# Mutating an antibody Fv against thioredoxin

The target was thioredoxin from Micromonosporaceae.

Target sequence: MTLLAYFSAPWCAPCRKFGPLLTAEAQARGLSVQRFDVDRDARTSAQNGITSVPTVLVWRDGQVVDRFGQLPPAALRERLEAACGR

Starting Fv, with heavy (HC) and light (LC) chains each numbered sequentially: VH: QVQLVQSGAEVKKPGSSVKVSCKASGGTLIIHAISWVRQAPGQGLEWMGWIFPLIRTDNYAQKFQGRVIITADESSNTAYMELNSLKSEDTAVYYCAKGLAADPGFPEGEYGLGFDIWGQGTMVTVSS VL: DIVLTQTPLSLPVSLGDQASISCRSSQSLVYSDGNTYLHWYLQKPGQSPKLLIYKVSNRFSGVPDRFSGSGSGTDFTLKISRVEAEDLGVYFCSQEYSKSLITFGAGTKLELK

Backbone model:
Amino acid sequence: MTLLAYFSAPWCAPCRKFGPLLTAEAQARGLSVQRFDVDRDARTSAQNGITSVPTVLVWRDGQVVDRFGQLPPAALRERLEAACGR
Amino acid sequence: QVQLVQSGAEVKKPGSSVKVSCKASGGTLIIHAISWVRQAPGQGLEWMGWIFPLIRTDNYAQKFQGRVIITADESSNTAYMELNSLKSEDTAVYYCAKGLAADPGFPEGEYGLGFDIWGQGTMVTVSS
Amino acid sequence: DIVLTQTPLSLPVSLGDQASISCRSSQSLVYSDGNTYLHWYLQKPGQSPKLLIYKVSNRFSGVPDRFSGSGSGTDFTLKISRVEAEDLGVYFCSQEYSKSLITFGAGTKLELK
């Protein structure tokens, strides 16, 4: 079971571009995305060691198997294909 | 559609513990945030905490910190709420409830839509 | 804690009446993303609560359009344009401005005169 945990904030300018890109690329691969706000979800953000936004955690079977910030489209696709292939 | 079915009513003595189960059917529990909410007889609703099993995170209302443990078991598709050091004031109906969750192939969902699915409730009576 | 104060606590009605229930928050529920995280639930006698309205004014799936929500900042209203027998029960407002602390109003019992 794979989940993309996407941490963002309303004050995050890079998140405005990256969020829609992440969602579209994840949807194309059947990957679930759960959005977290670093301020509304402060405890979840702290428990996951989130210090900057945007940040994506790839969860598989109760473990973080990948972690990345904003990526250009090609690099993002590569990460998401790896998330599907495992 | 996900359904949540809870374990049966319990009668407990003060100082003991209770563990209520919440089994999901028609969907996978661990991809959802599962909350526990209680309601004393004739009273309102009180949120106790939640667990998001897939990302191994939890949160507890300050009032219950140290007394409540919320867990989930993927193999049985069941969440649990354990309340320790019971007092007569803990007499209530305990509900599990599901919040927004992501599903495979689902567009990014808006987190924070409230509790869309509730269990039937479990009466816990604490008396001497 | 964010305190939600509902008024009235009991609202006697006749079937077909218009009903109005108030929920007042101790602080603004408007988050910096522009959303307002105030929800409404109905608990019918002997049943679990059910979601009616989320984020002030959005009707949840299957909720009849005689239910409407409105308000801003700290003051919120749930209206029922024409009360039916299945609408009787206790109405709760709830906030989730922060997911670290979710709170409910004390409830408003909608009951027959």

All structures and outcomes described here were predicted by computation, not measured.

## HC Tyr111His

HC Tyr111His was likely a wash against the starting design, the first template. The CDR-H3 tyrosine had rested against target Gln34, whereas the smaller histidine only grazed target Arg35 and Arg40. That Gln34 contact seemed dispensable, and the template stayed unchanged.

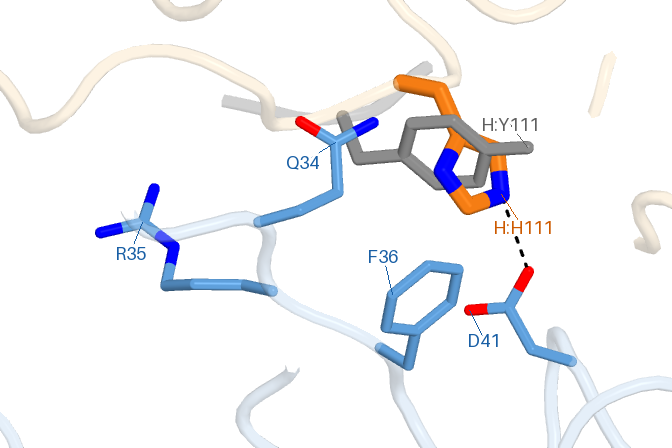
HC Tyr111His, with the old side chain in gray, the new one in orange, and target Gln34, Arg35, Phe36 and Asp41 in blue. Dashes in these pictures mark polar contacts in a single prediction; the text follows the consensus of the predictions, so the two can differ.

## LC Tyr31Ile and Tyr37Leu

The predicted binding outcome for LC Tyr31Ile with LC Tyr37Leu, compared with the template, was a loss. In CDR-L1, Tyr31 had touched target Pro10, Asp37 and Arg40 and hydrogen-bonded to Asp37, while LC Tyr37 lay against target Arg40.

The variant could not be placed reliably, leaving its contacts unknown. Losing flat rings and hydroxyl groups plausibly hurt at this charged patch, though neither mutation was tested alone. Both tyrosines stayed.

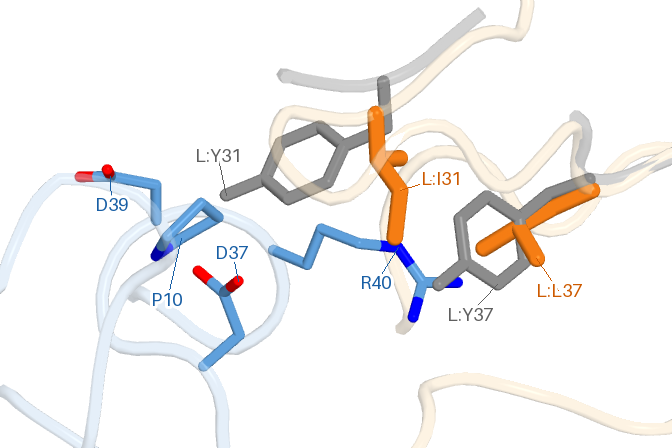
LC Tyr31Ile and Tyr37Leu laid onto the template's pose, with target Pro10, Asp37, Asp39 and Arg40.

## HC Ile55Leu and LC Tyr97Leu

Carrying HC Ile55Leu and LC Tyr97Leu, the binder was predicted to match the template. The CDR-H2 leucine met target Phe36 and Trp59, as isoleucine had. The CDR-L3 leucine preserved a hydrogen bond to target Arg40, made through the binder's backbone.

Elsewhere, contacts were traded: HC Thr57 gained a hydrogen bond to target Asn48, for example, while HC Phe52 left target Leu3. The pair was set aside.

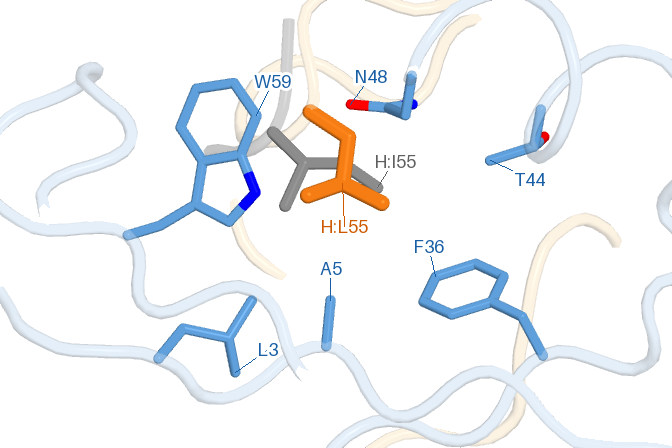
HC Ile55Leu with target Phe36, Thr44, Asn48 and Trp59.

## LC Asp33Gln

LC Asp33Gln likely made little difference. The CDR-L1 aspartate had sat against target Pro10, while the longer, neutral glutamine merely brushed target Pro10 and Arg16. Neighboring LC Ser32 took up the proline contact, perhaps compensating, although HC Ala102 lost its hold on target Gln34. Aspartate was retained.

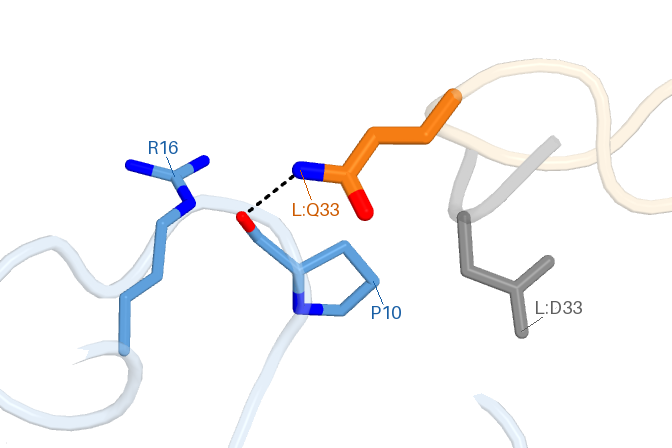
LC Asp33Gln with target Pro10 and Arg16.

## LC Ser100Asp

For LC Ser100Asp, the computed binding outcome relative to the template was a gain. The CDR-L3 serine had made no lasting contact. Aspartate lay against target Arg43 and hydrogen-bonded to its backbone, and LC Ser32 also picked up target Pro10.

A carboxylate readily accepts hydrogen bonds from backbone amides, so it probably turned an idle position into an anchor. This variant became the template.

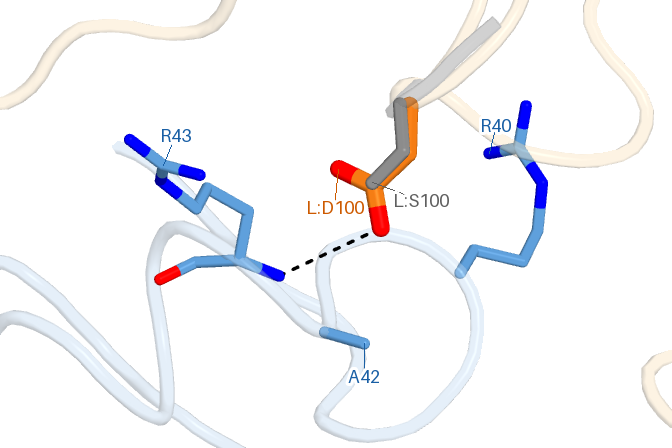
LC Ser100Asp with target Arg40, Ala42 and Arg43.

## LC Ser98Thr

With LC Ser98Thr, the binder formed a stronger modelled interaction than the template did. This CDR-L3 serine had only skimmed target Arg40, but threonine settled against it. Its extra methyl group may have supplied the surface needed to meet the long arginine side chain.

The mutation was carried forward, even though LC Lys99 came near the like charge of target Arg40 and HC Phe52 lost target Leu3.

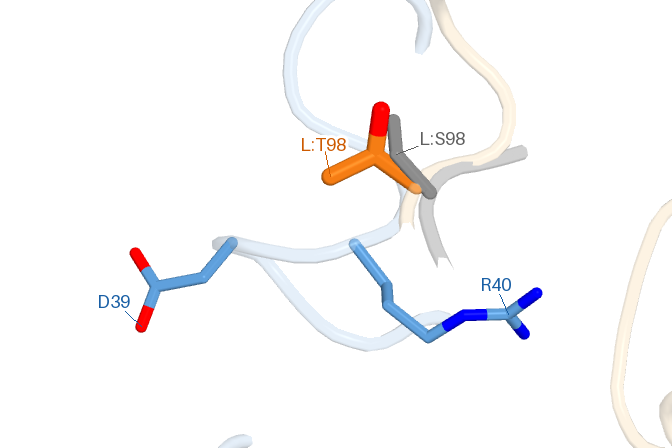
LC Ser98Thr with target Asp39 and Arg40.

## HC Phe52Ile and Pro107Asn

HC Phe52Ile together with HC Pro107Asn was likely an improvement. In CDR-H2, phenylalanine had contacted target Gln34 and Phe36, while isoleucine scarcely reached target Thr44. In CDR-H3, proline had grazed target Gln27, and asparagine found no consistent partner.

The new contacts came from neighbors: HC Trp50, Leu54 and Ile55 met target Arg43, Gln34 and Thr44, respectively. Removing a bulky ring or a rigid proline may have let the loops settle differently, but their contributions could not be separated. Both mutations entered the template.

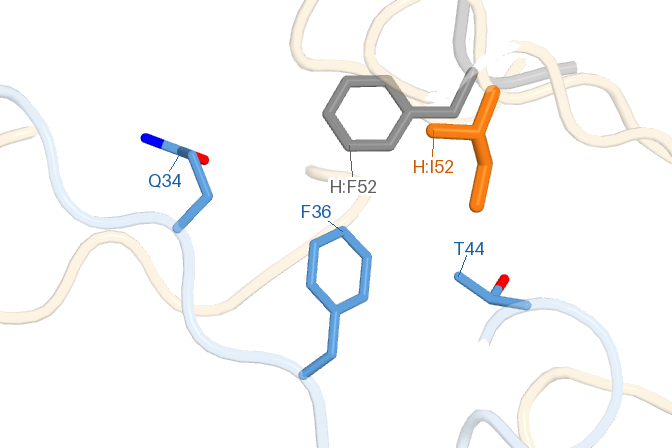
HC Phe52Ile with target Gln34, Phe36 and Thr44.

## HC Asp58Glu

Against the updated template, the predicted result of HC Asp58Glu was a wash. The CDR-H2 aspartate had formed a salt bridge and a backbone hydrogen bond with target Arg43. Glutamate, equally charged but longer, held no persistent contact. The contacts did not explain why this cost so little. Aspartate stayed.

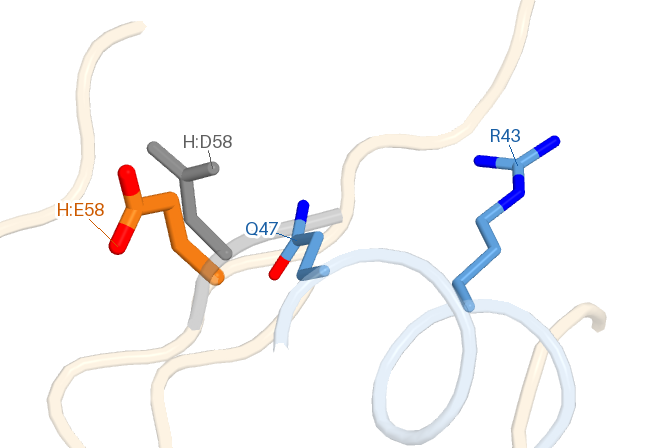
HC Asp58Glu with target Arg43 and Gln47.

## HC Asp103Gln

Bearing HC Asp103Gln, the binder was expected to hold the target about as well as the template. Both CDR-H3 residues made a backbone-to-backbone hydrogen bond with target Arg35, which may explain the tolerance for a different side chain. Glutamine also leaned on that arginine, and HC Gly105 gained a backbone bond to target Val33, without evident benefit. The mutation was not kept.

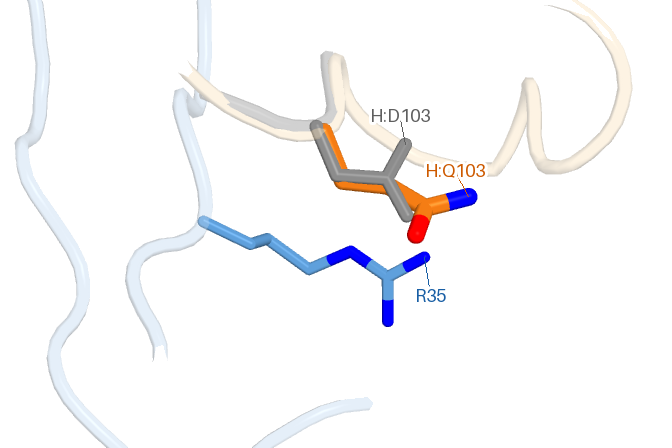
HC Asp103Gln with target Arg35.

## HC Tyr111Trp

HC Tyr111Trp was likely a setback. In this template, the tyrosine hydrogen-bonded to target Arg40. Tryptophan instead lay against target Gln34 and Phe36, and the binder shifted on the target.

Despite some new contacts, those recently gained by HC Trp50, Leu54 and Ile55 disappeared. Accommodating the larger ring probably unseated CDR-H2, and tyrosine remained.

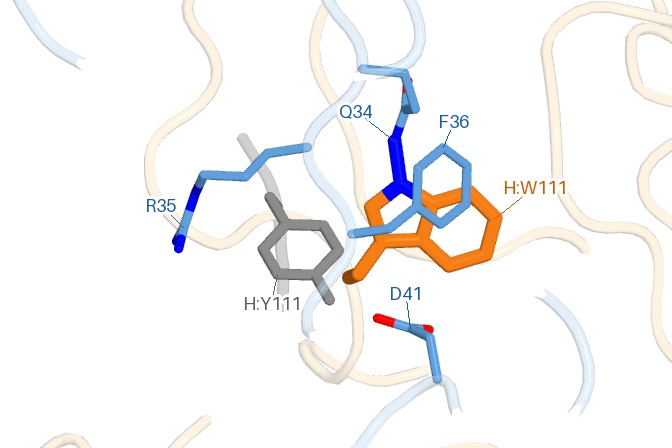
HC Tyr111Trp with target Gln34, Arg35, Phe36 and Asp41, the old binder laid onto the new pose.

## HC Ala101Ile

The modelled binding outcome for HC Ala101Ile was a loss against the template. The CDR-H3 alanine had lightly touched target Phe36 and Asp41, whereas isoleucine made no stable contact. Again the binder moved, and HC Trp50, Leu54 and Ile55 lost the same partners. A branched side chain was probably too bulky here, and alanine was kept.

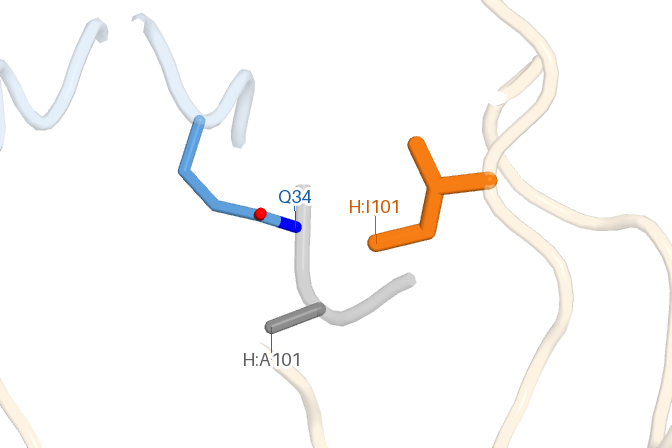
HC Ala101Ile with target Gln34, the old binder laid onto the new pose.

## HC Ile55Leu

Carrying HC Ile55Leu as its only new mutation, the binder formed a stronger predicted interaction than the template. Isoleucine had contacted target Phe36, Thr44 and Trp59. Leucine kept Phe36 and Thr44 and reached target Ala5, Phe7 and Asn48. Target Trp59 was now met by HC Ile30 and HC Leu54, the latter adding a backbone hydrogen bond.

Leucine branches farther from the backbone, which may have suited this largely hydrophobic patch. Its earlier neutral showing could have reflected the older template or the accompanying LC Tyr97Leu. This time it was adopted.

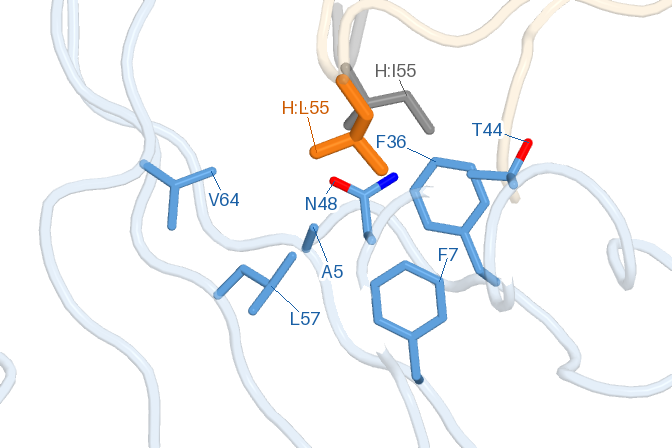
HC Ile55Leu with target Ala5, Phe7, Phe36, Thr44 and Asn48.

## HC Arg56Trp and Asn59Arg

HC Arg56Trp with HC Asn59Arg was likely a large setback. In CDR-H2, Arg56 had hydrogen-bonded to the backbone of target Gly62, which tryptophan hardly reached. HC Arg59 contacted target Arg43 as asparagine had, but possibly introduced charge repulsion.

Nearby, HC Ile30 lost target Trp59, HC Leu54 lost its hydrogen bond to that residue, and HC Leu55 left target Ala5. Either mutation could have been responsible, and both were dropped.

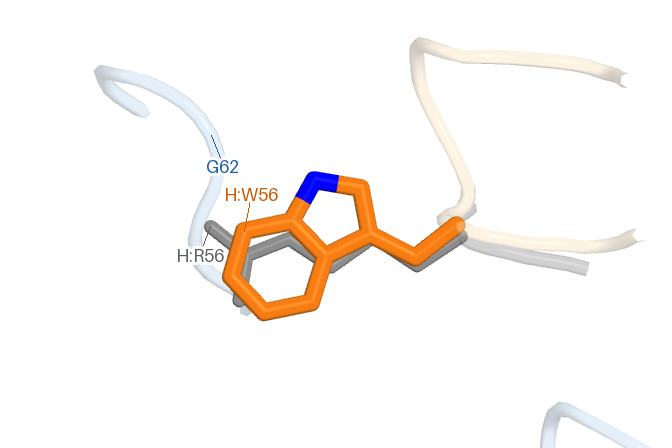
HC Arg56Trp with target Gly62.

## HC Leu55Tyr

Compared with the template, HC Leu55Tyr gave a computed loss in binding. Tyrosine retained target Ala5 and Phe36 but exchanged target Phe7, Thr44 and Asn48 for Leu3, Gln34 and Trp59. HC Ile30 and Leu54 also lost contacts. The ring seemed too large for the space leucine occupied, so leucine stayed.

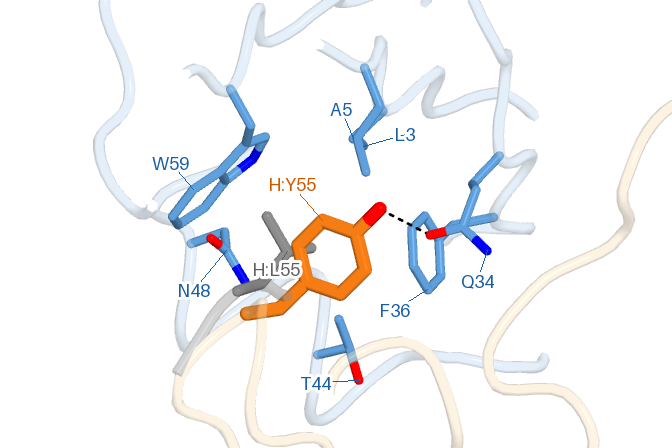
HC Leu55Tyr with target Leu3, Ala5, Gln34, Phe36 and Trp59.

## HC Tyr111Glu

With HC Tyr111Glu, the binder's predicted interaction was weaker than the template's. Glutamate replaced tyrosine's hydrogen bond to target Arg40 with a salt bridge. HC Ile31 and Phe106 gained contacts, but HC Pro104 lost its backbone hydrogen bond to target Arg35.

Target Arg40 already paired with LC Glu96, so another carboxylate may not have repaid the cost of leaving water. Alongside the histidine and tryptophan results, this suggested a preference for a moderately sized ring. Tyrosine was retained.

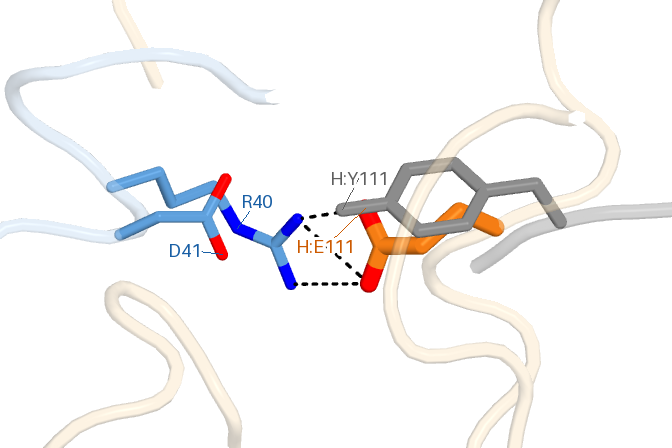
HC Tyr111Glu with target Arg40 and Asp41.

## The final design

The best design combined HC Phe52Ile, Ile55Leu and Pro107Asn with LC Ser98Thr and Ser100Asp. It was predicted to bind far better than the starting Fv, and its interface was modelled with confidence.

Final sequence: VH: QVQLVQSGAEVKKPGSSVKVSCKASGGTLIIHAISWVRQAPGQGLEWMGWIIPLLRTDNYAQKFQGRVIITADESSNTAYMELNSLKSEDTAVYYCAKGLAADPGFNEGEYGLGFDIWGQGTMVTVSS VL: DIVLTQTPLSLPVSLGDQASISCRSSQSLVYSDGNTYLHWYLQKPGQSPKLLIYKVSNRFSGVPDRFSGSGSGTDFTLKISRVEAEDLGVYFCSQEYTKDLITFGAGTKLELK

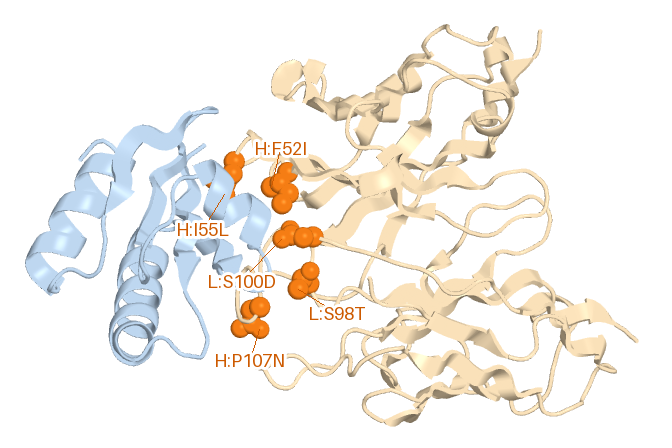
The final complex, with the target in pale blue, the binder in pale orange and the mutated side chains as orange spheres.

## What this thioredoxin wants from a binder

The predictions favored surrounding target Arg40 with varied chemistry: tyrosines at LC 31, LC 37 and HC 111, a salt bridge from LC Glu96, and threonine at LC 98. Beside these, LC Lys99 paired with target Asp41, and LC Asp100 supplied an acceptor for the backbone of target Ala42 and Arg43. HC Trp50, Asp58 and Asn59 also met Arg43, although the Asp58 salt bridge appeared dispensable.

At the hydrophobic patch around target Phe7, Phe36 and Trp59, the favored arrangement had leucines at HC 54 and 55, with HC Arg56 bonding to the backbone of target Gly62. HC Ile52 and Asn107 were supported only as a pair. CDR-H3 held target Arg35 largely through backbone bonds, with a small residue preferred at HC 101.

The predictions disfavored extra bulk at HC 55, 101 or 111, glutamate at HC 111, replacing both CDR-L1 tyrosines with aliphatic residues, and combining HC Trp56 with HC Arg59.